# Shaping a nanobody against chorismate mutase

Our target is chorismate mutase from Agrobacterium vitis, an enzyme on the pathway to phenylalanine and tyrosine. The site is a mostly helical surface where hydrophobic side chains lie among charged ones.

Here is the target: MPMTNMSDFRQRIDDIDRKIIELLSERFTVVREVGLFKRQHGIPVMQPERVRSVLENRALQAEQAGLSPELVRQLWTLFIEEACRMEEAV

And here is our starting nanobody: QVQLVEYGGGSVQAGGYLRLSCVASGSTSSIYLTGWYRQAPGKERELVASIWLFGWTGYADSVKGRFTISRDNAKNTVYLQMNSLKPEDTAVYYCAAEAVSNLKGPYWGQGTQVTVSS

A model of the two together, with the target as the first chain:
Amino acid sequence: MPMTNMSDFRQRIDDIDRKIIELLSERFTVVREVGLFKRQHGIPVMQPERVRSVLENRALQAEQAGLSPELVRQLWTLFIEEACRMEEAV
Amino acid sequence: QVQLVEYGGGSVQAGGYLRLSCVASGSTSSIYLTGWYRQAPGKERELVASIWLFGWTGYADSVKGRFTISRDNAKNTVYLQMNSLKPEDTAVYYCAAEAVSNLKGPYWGQGTQVTVSS
Repeated sequence: MPMTNMSDFRQRIDDIDRKIIELLSERFTVVREVGLFKRQHGIPVMQPERVRSVLENRALQAEQAGLSPELVRQLWTLFIEEACRMEEAV
Repeated sequence: QVQLVEYGGGSVQAGGYLRLSCVASGSTSSIYLTGWYRQAPGKERELVASIWLFGWTGYADSVKGRFTISRDNAKNTVYLQMNSLKPEDTAVYYCAAEAVSNLKGPYWGQGTQVTVSS
């Protein structure tokens, strides 16, 4: 018989999801700073070679953490598209 | 694998317009970014416009306000509307697609010539 119930599992997931949202917020704060730096120095927002490198490295990290590399590639394409939008808007 | 074919190049006078098309075929569902590059003789290839999976678009400063990138998903086609063309826009224009299924580099079209005469 399990020692936990569905309410305990839901609470644990909710707590983790809150931390994920906090880390995403921190990530996008850094993204805004990057956008200001790029604007100040005339650096293009869109850097396709860097995007490919990030996707590749995050997929490797996913494999090491026991996560699907394909899932993580898809997640990071979403994060990177939003990052590009934020950087352009600064 | 992804194949790209560009259409719509040609010669126009300064101030004119052209619309380029990039038709994608093959395993197109993994594409997250499509871009238009251009290369003039003796110059490096430069990214001029890009469109992301969920619609964010980016432009080089030299074409902002004159060029518009768009996509018709039903036709697997990305367009580049080029208005107020200048002689310095003369180049071979290449379509490129980035796909999560191949992170070693983009897929490239064959290129299409755009010539803008003064």

Numbering runs sequentially along each chain, without an antibody scheme. Every structure and outcome we discuss is computed rather than measured.

At the start, the binder's CDR2 loop lies against target Glu81 and its neighbours. CDR1 meets target Met46, Val51, Leu55 and Thr77, while CDR3 reaches target Arg52, Leu55, Glu56 and Arg73. Every replacement is in the binder, and each variant builds on the best design so far.

## 1. Leu53Thr

We begin in CDR2 with Leu53Thr, which ranks about the same as the start. Leucine only grazes target Glu81, and the smaller, polar threonine does no more. We keep leucine.

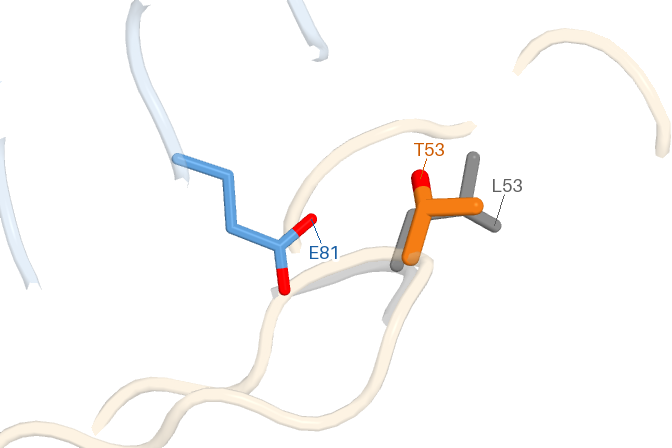
Leu53Thr beside target Glu81, with the old side chain in gray, the new one in orange and the target in blue. These views use one predicted model apiece and draw its polar contacts as dashes; the description keeps to bonds found in a majority of the models.

## 2. Phe54Gly

Next door we try Phe54Gly, and predicted binding is stronger. The phenylalanine ring rests against target Leu78 and Glu81. Glycine gives up that packing but preserves the backbone hydrogen bond to Glu81. Lost contacts hardly explain a gain, though glycine's flexibility may let the loop settle more comfortably. We carry it forward.

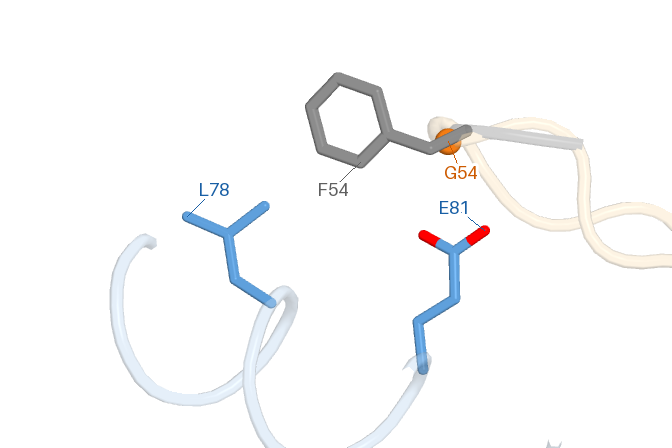
Phe54Gly with target Leu78 and Glu81.

## 3. Leu53Ile

With Leu53Ile, the ranking is essentially unchanged. Isoleucine, like leucine and threonine, only brushes target Glu81, which suggests that little depends on this side chain's exact shape. Leucine stays.

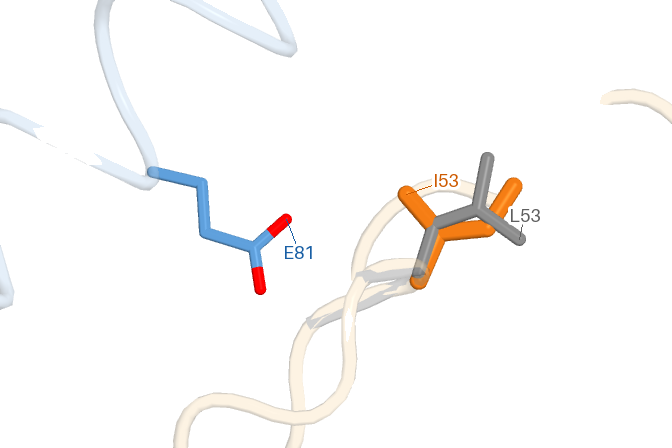
Leu53Ile beside target Glu81.

## 4. Leu33Lys, Ser50Asn and Val100Tyr

Now we change every CDR, with Leu33Lys, Ser50Asn and Val100Tyr, and the variant ranks far worse. Beforehand, binder Leu33 leans on target Met46, Ser50 skims that same methionine, and Val100 meets target Arg73. Afterwards, the nanobody cannot be placed reliably, so we have no contacts to read. A charged lysine beside methionine is a plausible culprit, but we cannot separate the replacements, and we keep none.

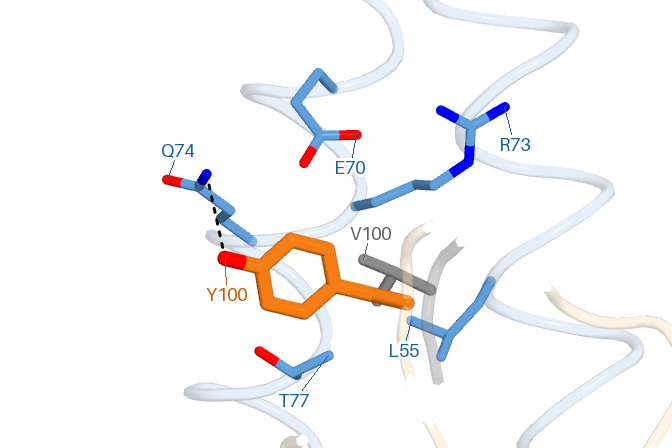
Val100Tyr with target Leu55, Glu70, Arg73, Gln74 and Thr77.

## 5. Trp56Ser

Back in CDR2, Trp56Ser comes out about level with the best design so far. Tryptophan spreads across target Glu81, Cys84, Arg85 and Glu88. Serine touches only Glu81, keeping the backbone hydrogen bond and adding another hydrogen bond.

Elsewhere, binder Lys104 gains a salt bridge to target Glu56, binder Lys64 loses one to target Glu88, and binder Trp52 loses some packing. Perhaps the new polar contacts offset the losses. We stay with tryptophan.

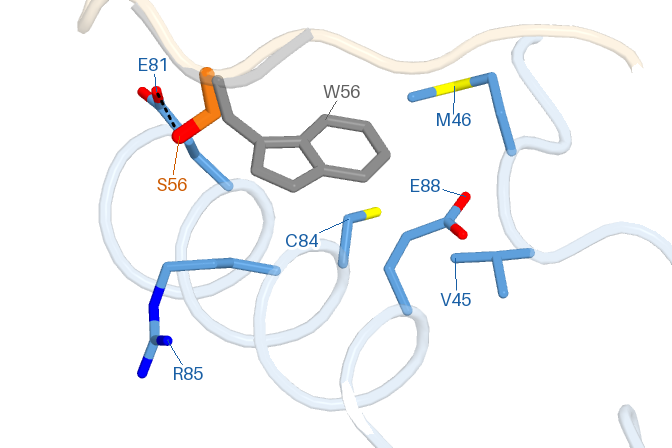
Trp56Ser with target Glu81, Cys84, Arg85 and Glu88.

## 6. Trp56Phe and Val100Trp

Pairing Trp56Phe with Val100Trp gives a variant that outperforms the best design so far in silico. Phenylalanine preserves the contacts of position 56 with a smaller ring. In CDR3, where valine reaches only target Arg73, tryptophan lies along Arg73, Gln74 and Thr77 and hydrogen bonds to that threonine.

A broad ring carrying a hydrogen bond donor seems well suited to this polar stretch of helix, although this variant alone cannot assign the credit. Both replacements go forward.

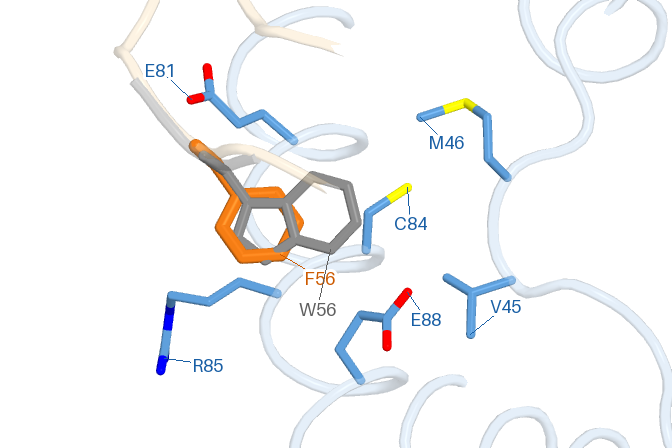
Trp56Phe with target Glu81, Cys84, Arg85 and Glu88.

## 7. Leu33Phe and Phe56Trp

What about Leu33Phe in CDR1, together with the reversal Phe56Trp? Predicted binding is far weaker. Both larger residues extend their reach, Phe33 adding target Pro48 and Trp56 adding target Met46. However, binder Trp52 loses its packing against target Cys84, as does binder Glu98 against target Arg52. The extra bulk may unsettle neighbouring contacts. We keep neither replacement.

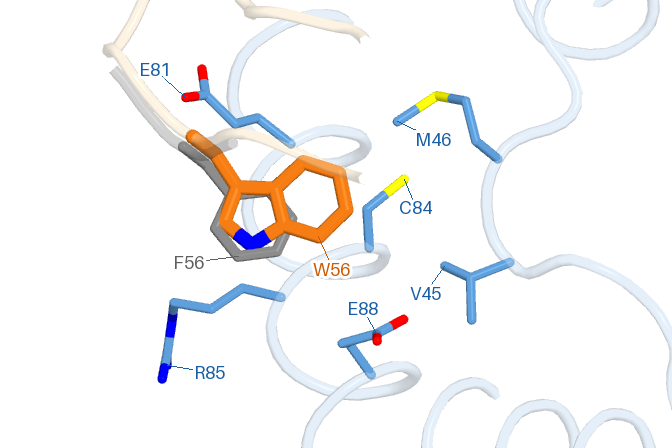
Phe56Trp with target Met46, Glu81, Cys84, Arg85 and Glu88.

## 8. Tyr32Asn and Phe56Leu

The variant with Tyr32Asn and Phe56Leu ranks far worse. In CDR1, tyrosine lies against target Leu55 and Thr77, whereas the short asparagine scarcely reaches Thr77. Leucine still meets target Cys84 and Arg85 but lets go of Glu81 and Glu88. Notice that binder positions 54 and 56 both lose their backbone hydrogen bonds to Glu81, which suggests that CDR2 has slipped. We discard the pair.

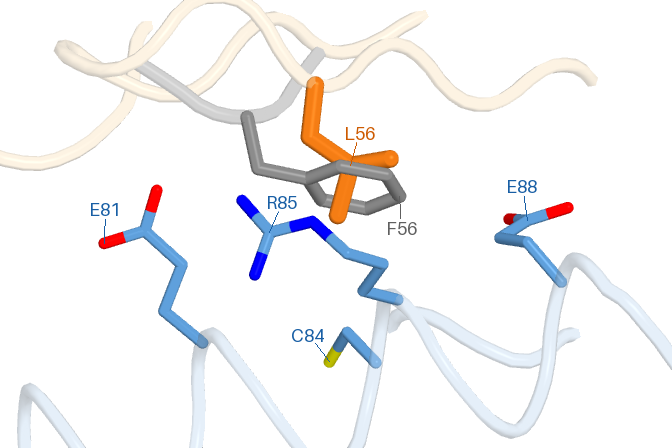
Phe56Leu with target Glu81, Cys84, Arg85 and Glu88.

## 9. Gly54Ala, Phe56Leu and Glu98Gly

Combining Gly54Ala, Phe56Leu and Glu98Gly makes predicted binding far weaker. Positions 54 and 56 normally hold target Glu81 through their backbone, and Glu98 in CDR3 forms a salt bridge with target Arg52. This variant has no trustworthy bound arrangement. Disturbing both regions together may be too much, and we set it aside.

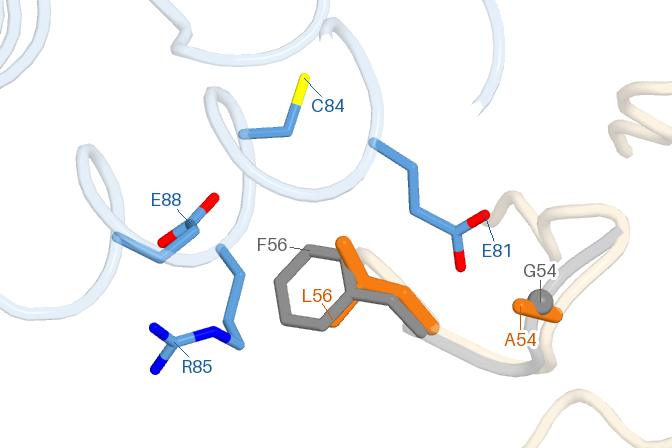
Phe56Leu and Gly54Ala with target Glu81, Cys84, Arg85 and Glu88.

## 10. Leu103Ile and Pro106Val

In CDR3 we try Leu103Ile with Pro106Val, and the variant underperforms in silico by a wide margin. Isoleucine keeps leucine's contact with target Glu56 but trades Leu55 for Arg73. Valine presses against target Arg52, which proline only skims. The cost may lie in the lost hydrophobic contact or in losing proline's stiffness. Neither replacement is kept.

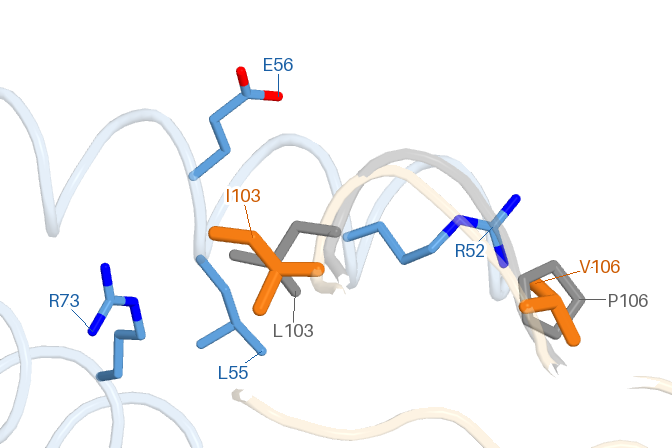
Leu103Ile and Pro106Val with target Arg52, Leu55, Glu56 and Arg73.

## 11. Phe56Gly, Glu98Gln and Leu103Ile

With Phe56Gly, Glu98Gln and Leu103Ile, the nanobody is predicted to bind more weakly. Glycine retains the backbone bond to target Glu81 but none of the ring's packing. Neutral glutamine loses the salt bridge to target Arg52 and instead hydrogen bonds to the backbone of target Pro48. Isoleucine again misses target Leu55. Any of these losses could matter, and the best design so far stands.

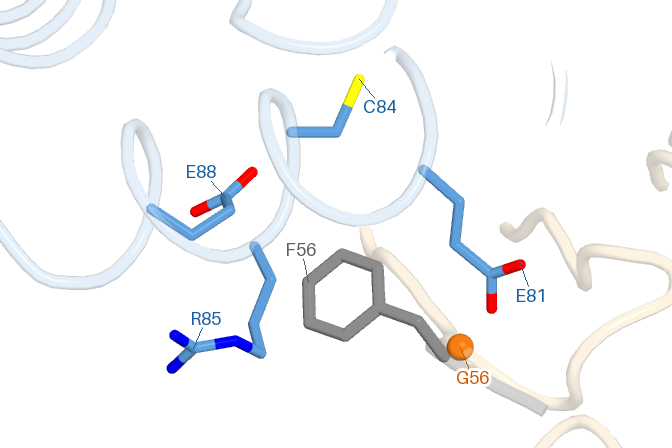
Phe56Gly with target Glu81, Cys84, Arg85 and Glu88.

## 12. Lys104Arg and Pro106Leu

The CDR3 pair Lys104Arg and Pro106Leu ranks far worse. Both original residues make only glancing contact with target Arg52, yet the variant yields no dependable model of the complex. The contacts do not explain this, although proline may help to shape the loop. We leave both positions alone.

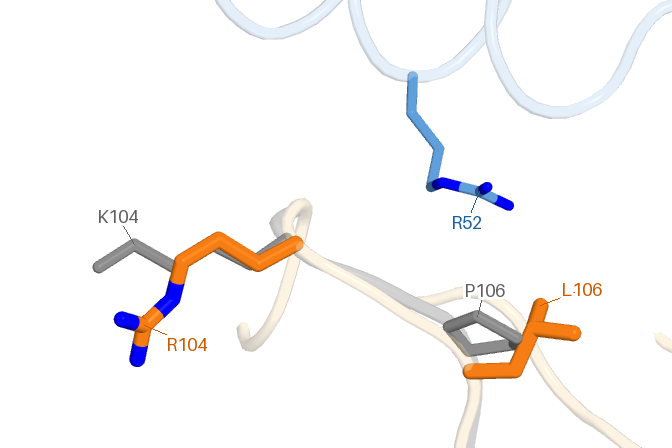
Lys104Arg and Pro106Leu beside target Arg52.

## 13. Trp52Gln, Ser101Glu and Gly105Ser

Now take Trp52Gln in CDR2, with Ser101Glu and Gly105Ser in CDR3. This variant is predicted to bind more tightly. Glutamine keeps tryptophan's contacts with target Met46, Glu81 and Cys84 while giving up Val51, Thr77 and Ile80. Binder position 101 still has no steady partner, and 105 still only brushes target Arg52.

Around them, binder Leu33 and framework Leu47 gain contact with target Pro48, and binder Leu53 takes over from Tyr32 against target Thr77. A smaller residue at 52 may let its neighbours settle in, but we cannot isolate that effect. All three go forward.

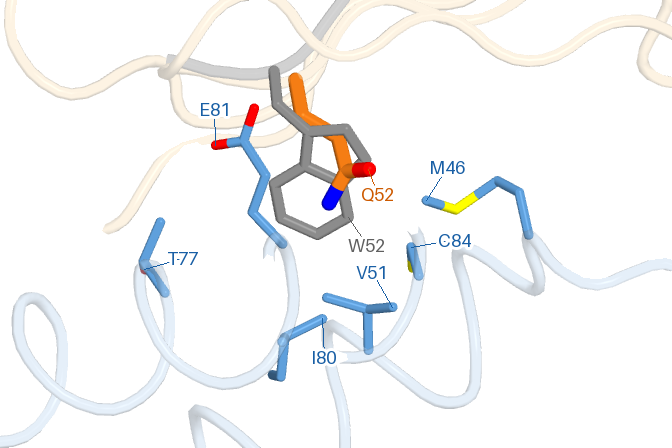
Trp52Gln with target Met46, Val51, Thr77, Ile80, Glu81 and Cys84.

## 14. Glu98Asp

Glu98Asp leaves predicted binding about the same. Aspartate is shorter, yet it maintains both the packing and the salt bridge with target Arg52, so charge seems to matter more than length here. We retain glutamate.

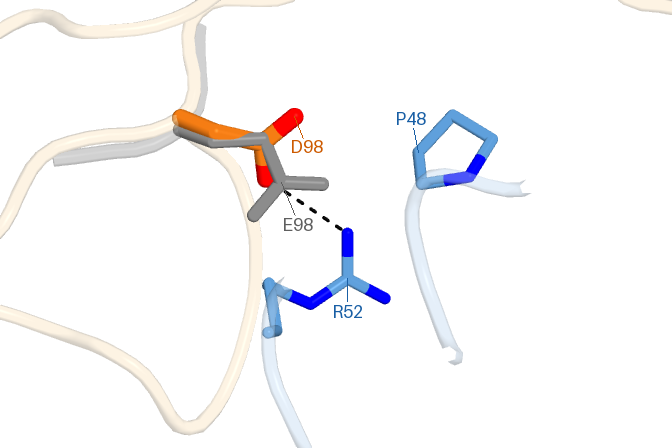
Glu98Asp with target Pro48 and Arg52.

## 15. Trp100Leu

On its own, Trp100Leu ranks worse. Leucine reaches target Arg73 but loses Gln74 and Thr77, including the hydrogen bond, which its side chain cannot make. Binder Leu53 also leaves Thr77, and a regained salt bridge from binder Lys64 to target Glu88 apparently fails to compensate. This comparison isolates the value of tryptophan, which stays.

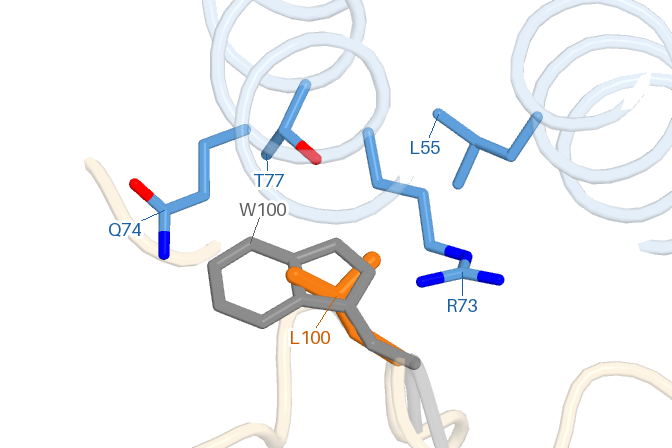
Trp100Leu with target Leu55, Arg73, Gln74 and Thr77.

## 16. Gly54Glu

Returning to CDR2, we try Gly54Glu, and predicted binding is far weaker. Glycine's backbone bonds to target Glu81, whereas the variant has no reliable placement at all. Size alone is an unlikely cause, since the starting design accommodates phenylalanine here. Repulsion between the two glutamates is a more plausible reading. We keep glycine.

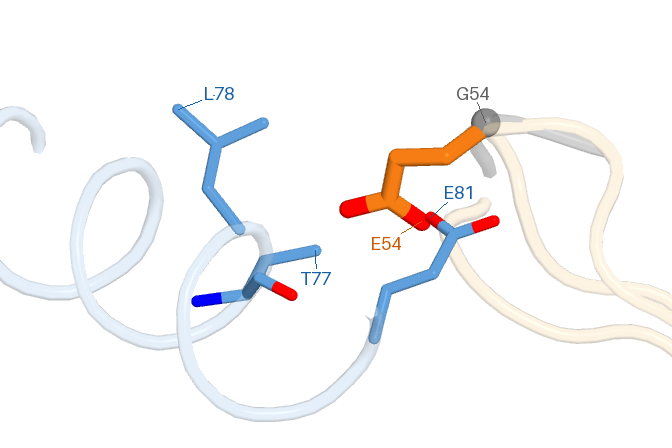
Gly54Glu laid onto the earlier design's pose, with target Thr77, Leu78 and Glu81.

## 17. Trp100Arg

The variant carrying Trp100Arg underperforms in silico. Arginine still lies along target Arg73 and Gln74, and it adds a salt bridge to target Glu70. Like leucine, though, it loses the packing and hydrogen bond at target Thr77, and binder Leu53 again loses that threonine too. The shared loss suggests that Thr77 is an important partner. Tryptophan remains.

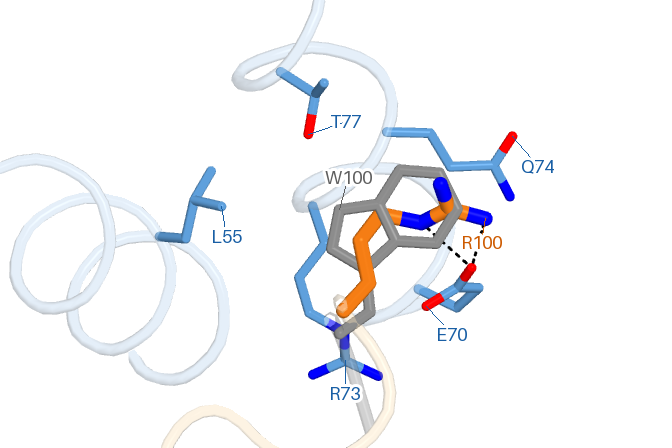
Trp100Arg with target Glu70, Arg73, Gln74 and Thr77.

## What this target wants

Our best design overall is variant 13, which carries Trp52Gln, Phe54Gly, Trp56Phe, Val100Trp, Ser101Glu and Gly105Ser. It ranks far better than the start, and its interface is predicted with confidence.

Here is its sequence: QVQLVEYGGGSVQAGGYLRLSCVASGSTSSIYLTGWYRQAPGKERELVASIQLGGFTGYADSVKGRFTISRDNAKNTVYLQMNSLKPEDTAVYYCAAEAWENLKSPYWGQGTQVTVSS

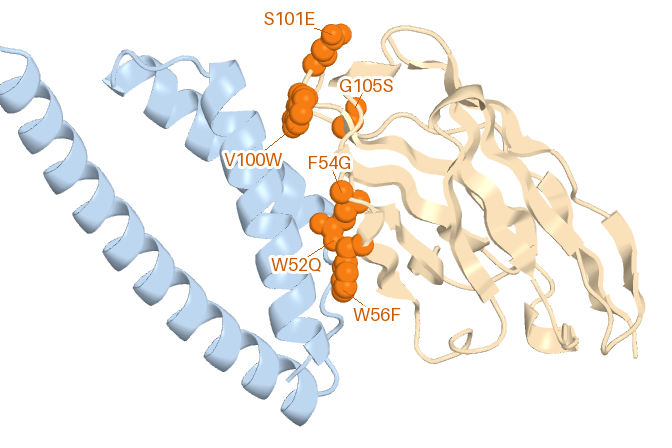
The final complex, with the target in pale blue, the binder in pale orange and side chains that differ from the start as orange spheres.

So what do the predictions favor? In CDR2, they favor a backbone that hydrogen bonds to target Glu81 through positions 54 to 56, with glycine at 54. Binder Phe56 covers the helix out to target Glu88, although serine's showing suggests that a ring is not essential. Glutamine serves at binder position 52, while binder Leu33 and Leu47 give target Met46 and Pro48 a hydrophobic surface.

In CDR3, they favor tryptophan at 100, reaching from target Arg73 to Thr77, and either acidic residue at 98, facing target Arg52. Binder Leu103 joins Tyr32 against target Leu55, and binder Lys104 pairs with target Glu56.

The clearest things to avoid are glutamate at binder position 54 and leucine or arginine at 100. The predictions also disfavor variants that replace binder Tyr32, Leu33, Leu103 or Pro106, or remove the charge at 98, but those replacements appear only in combinations, so their individual costs remain uncertain.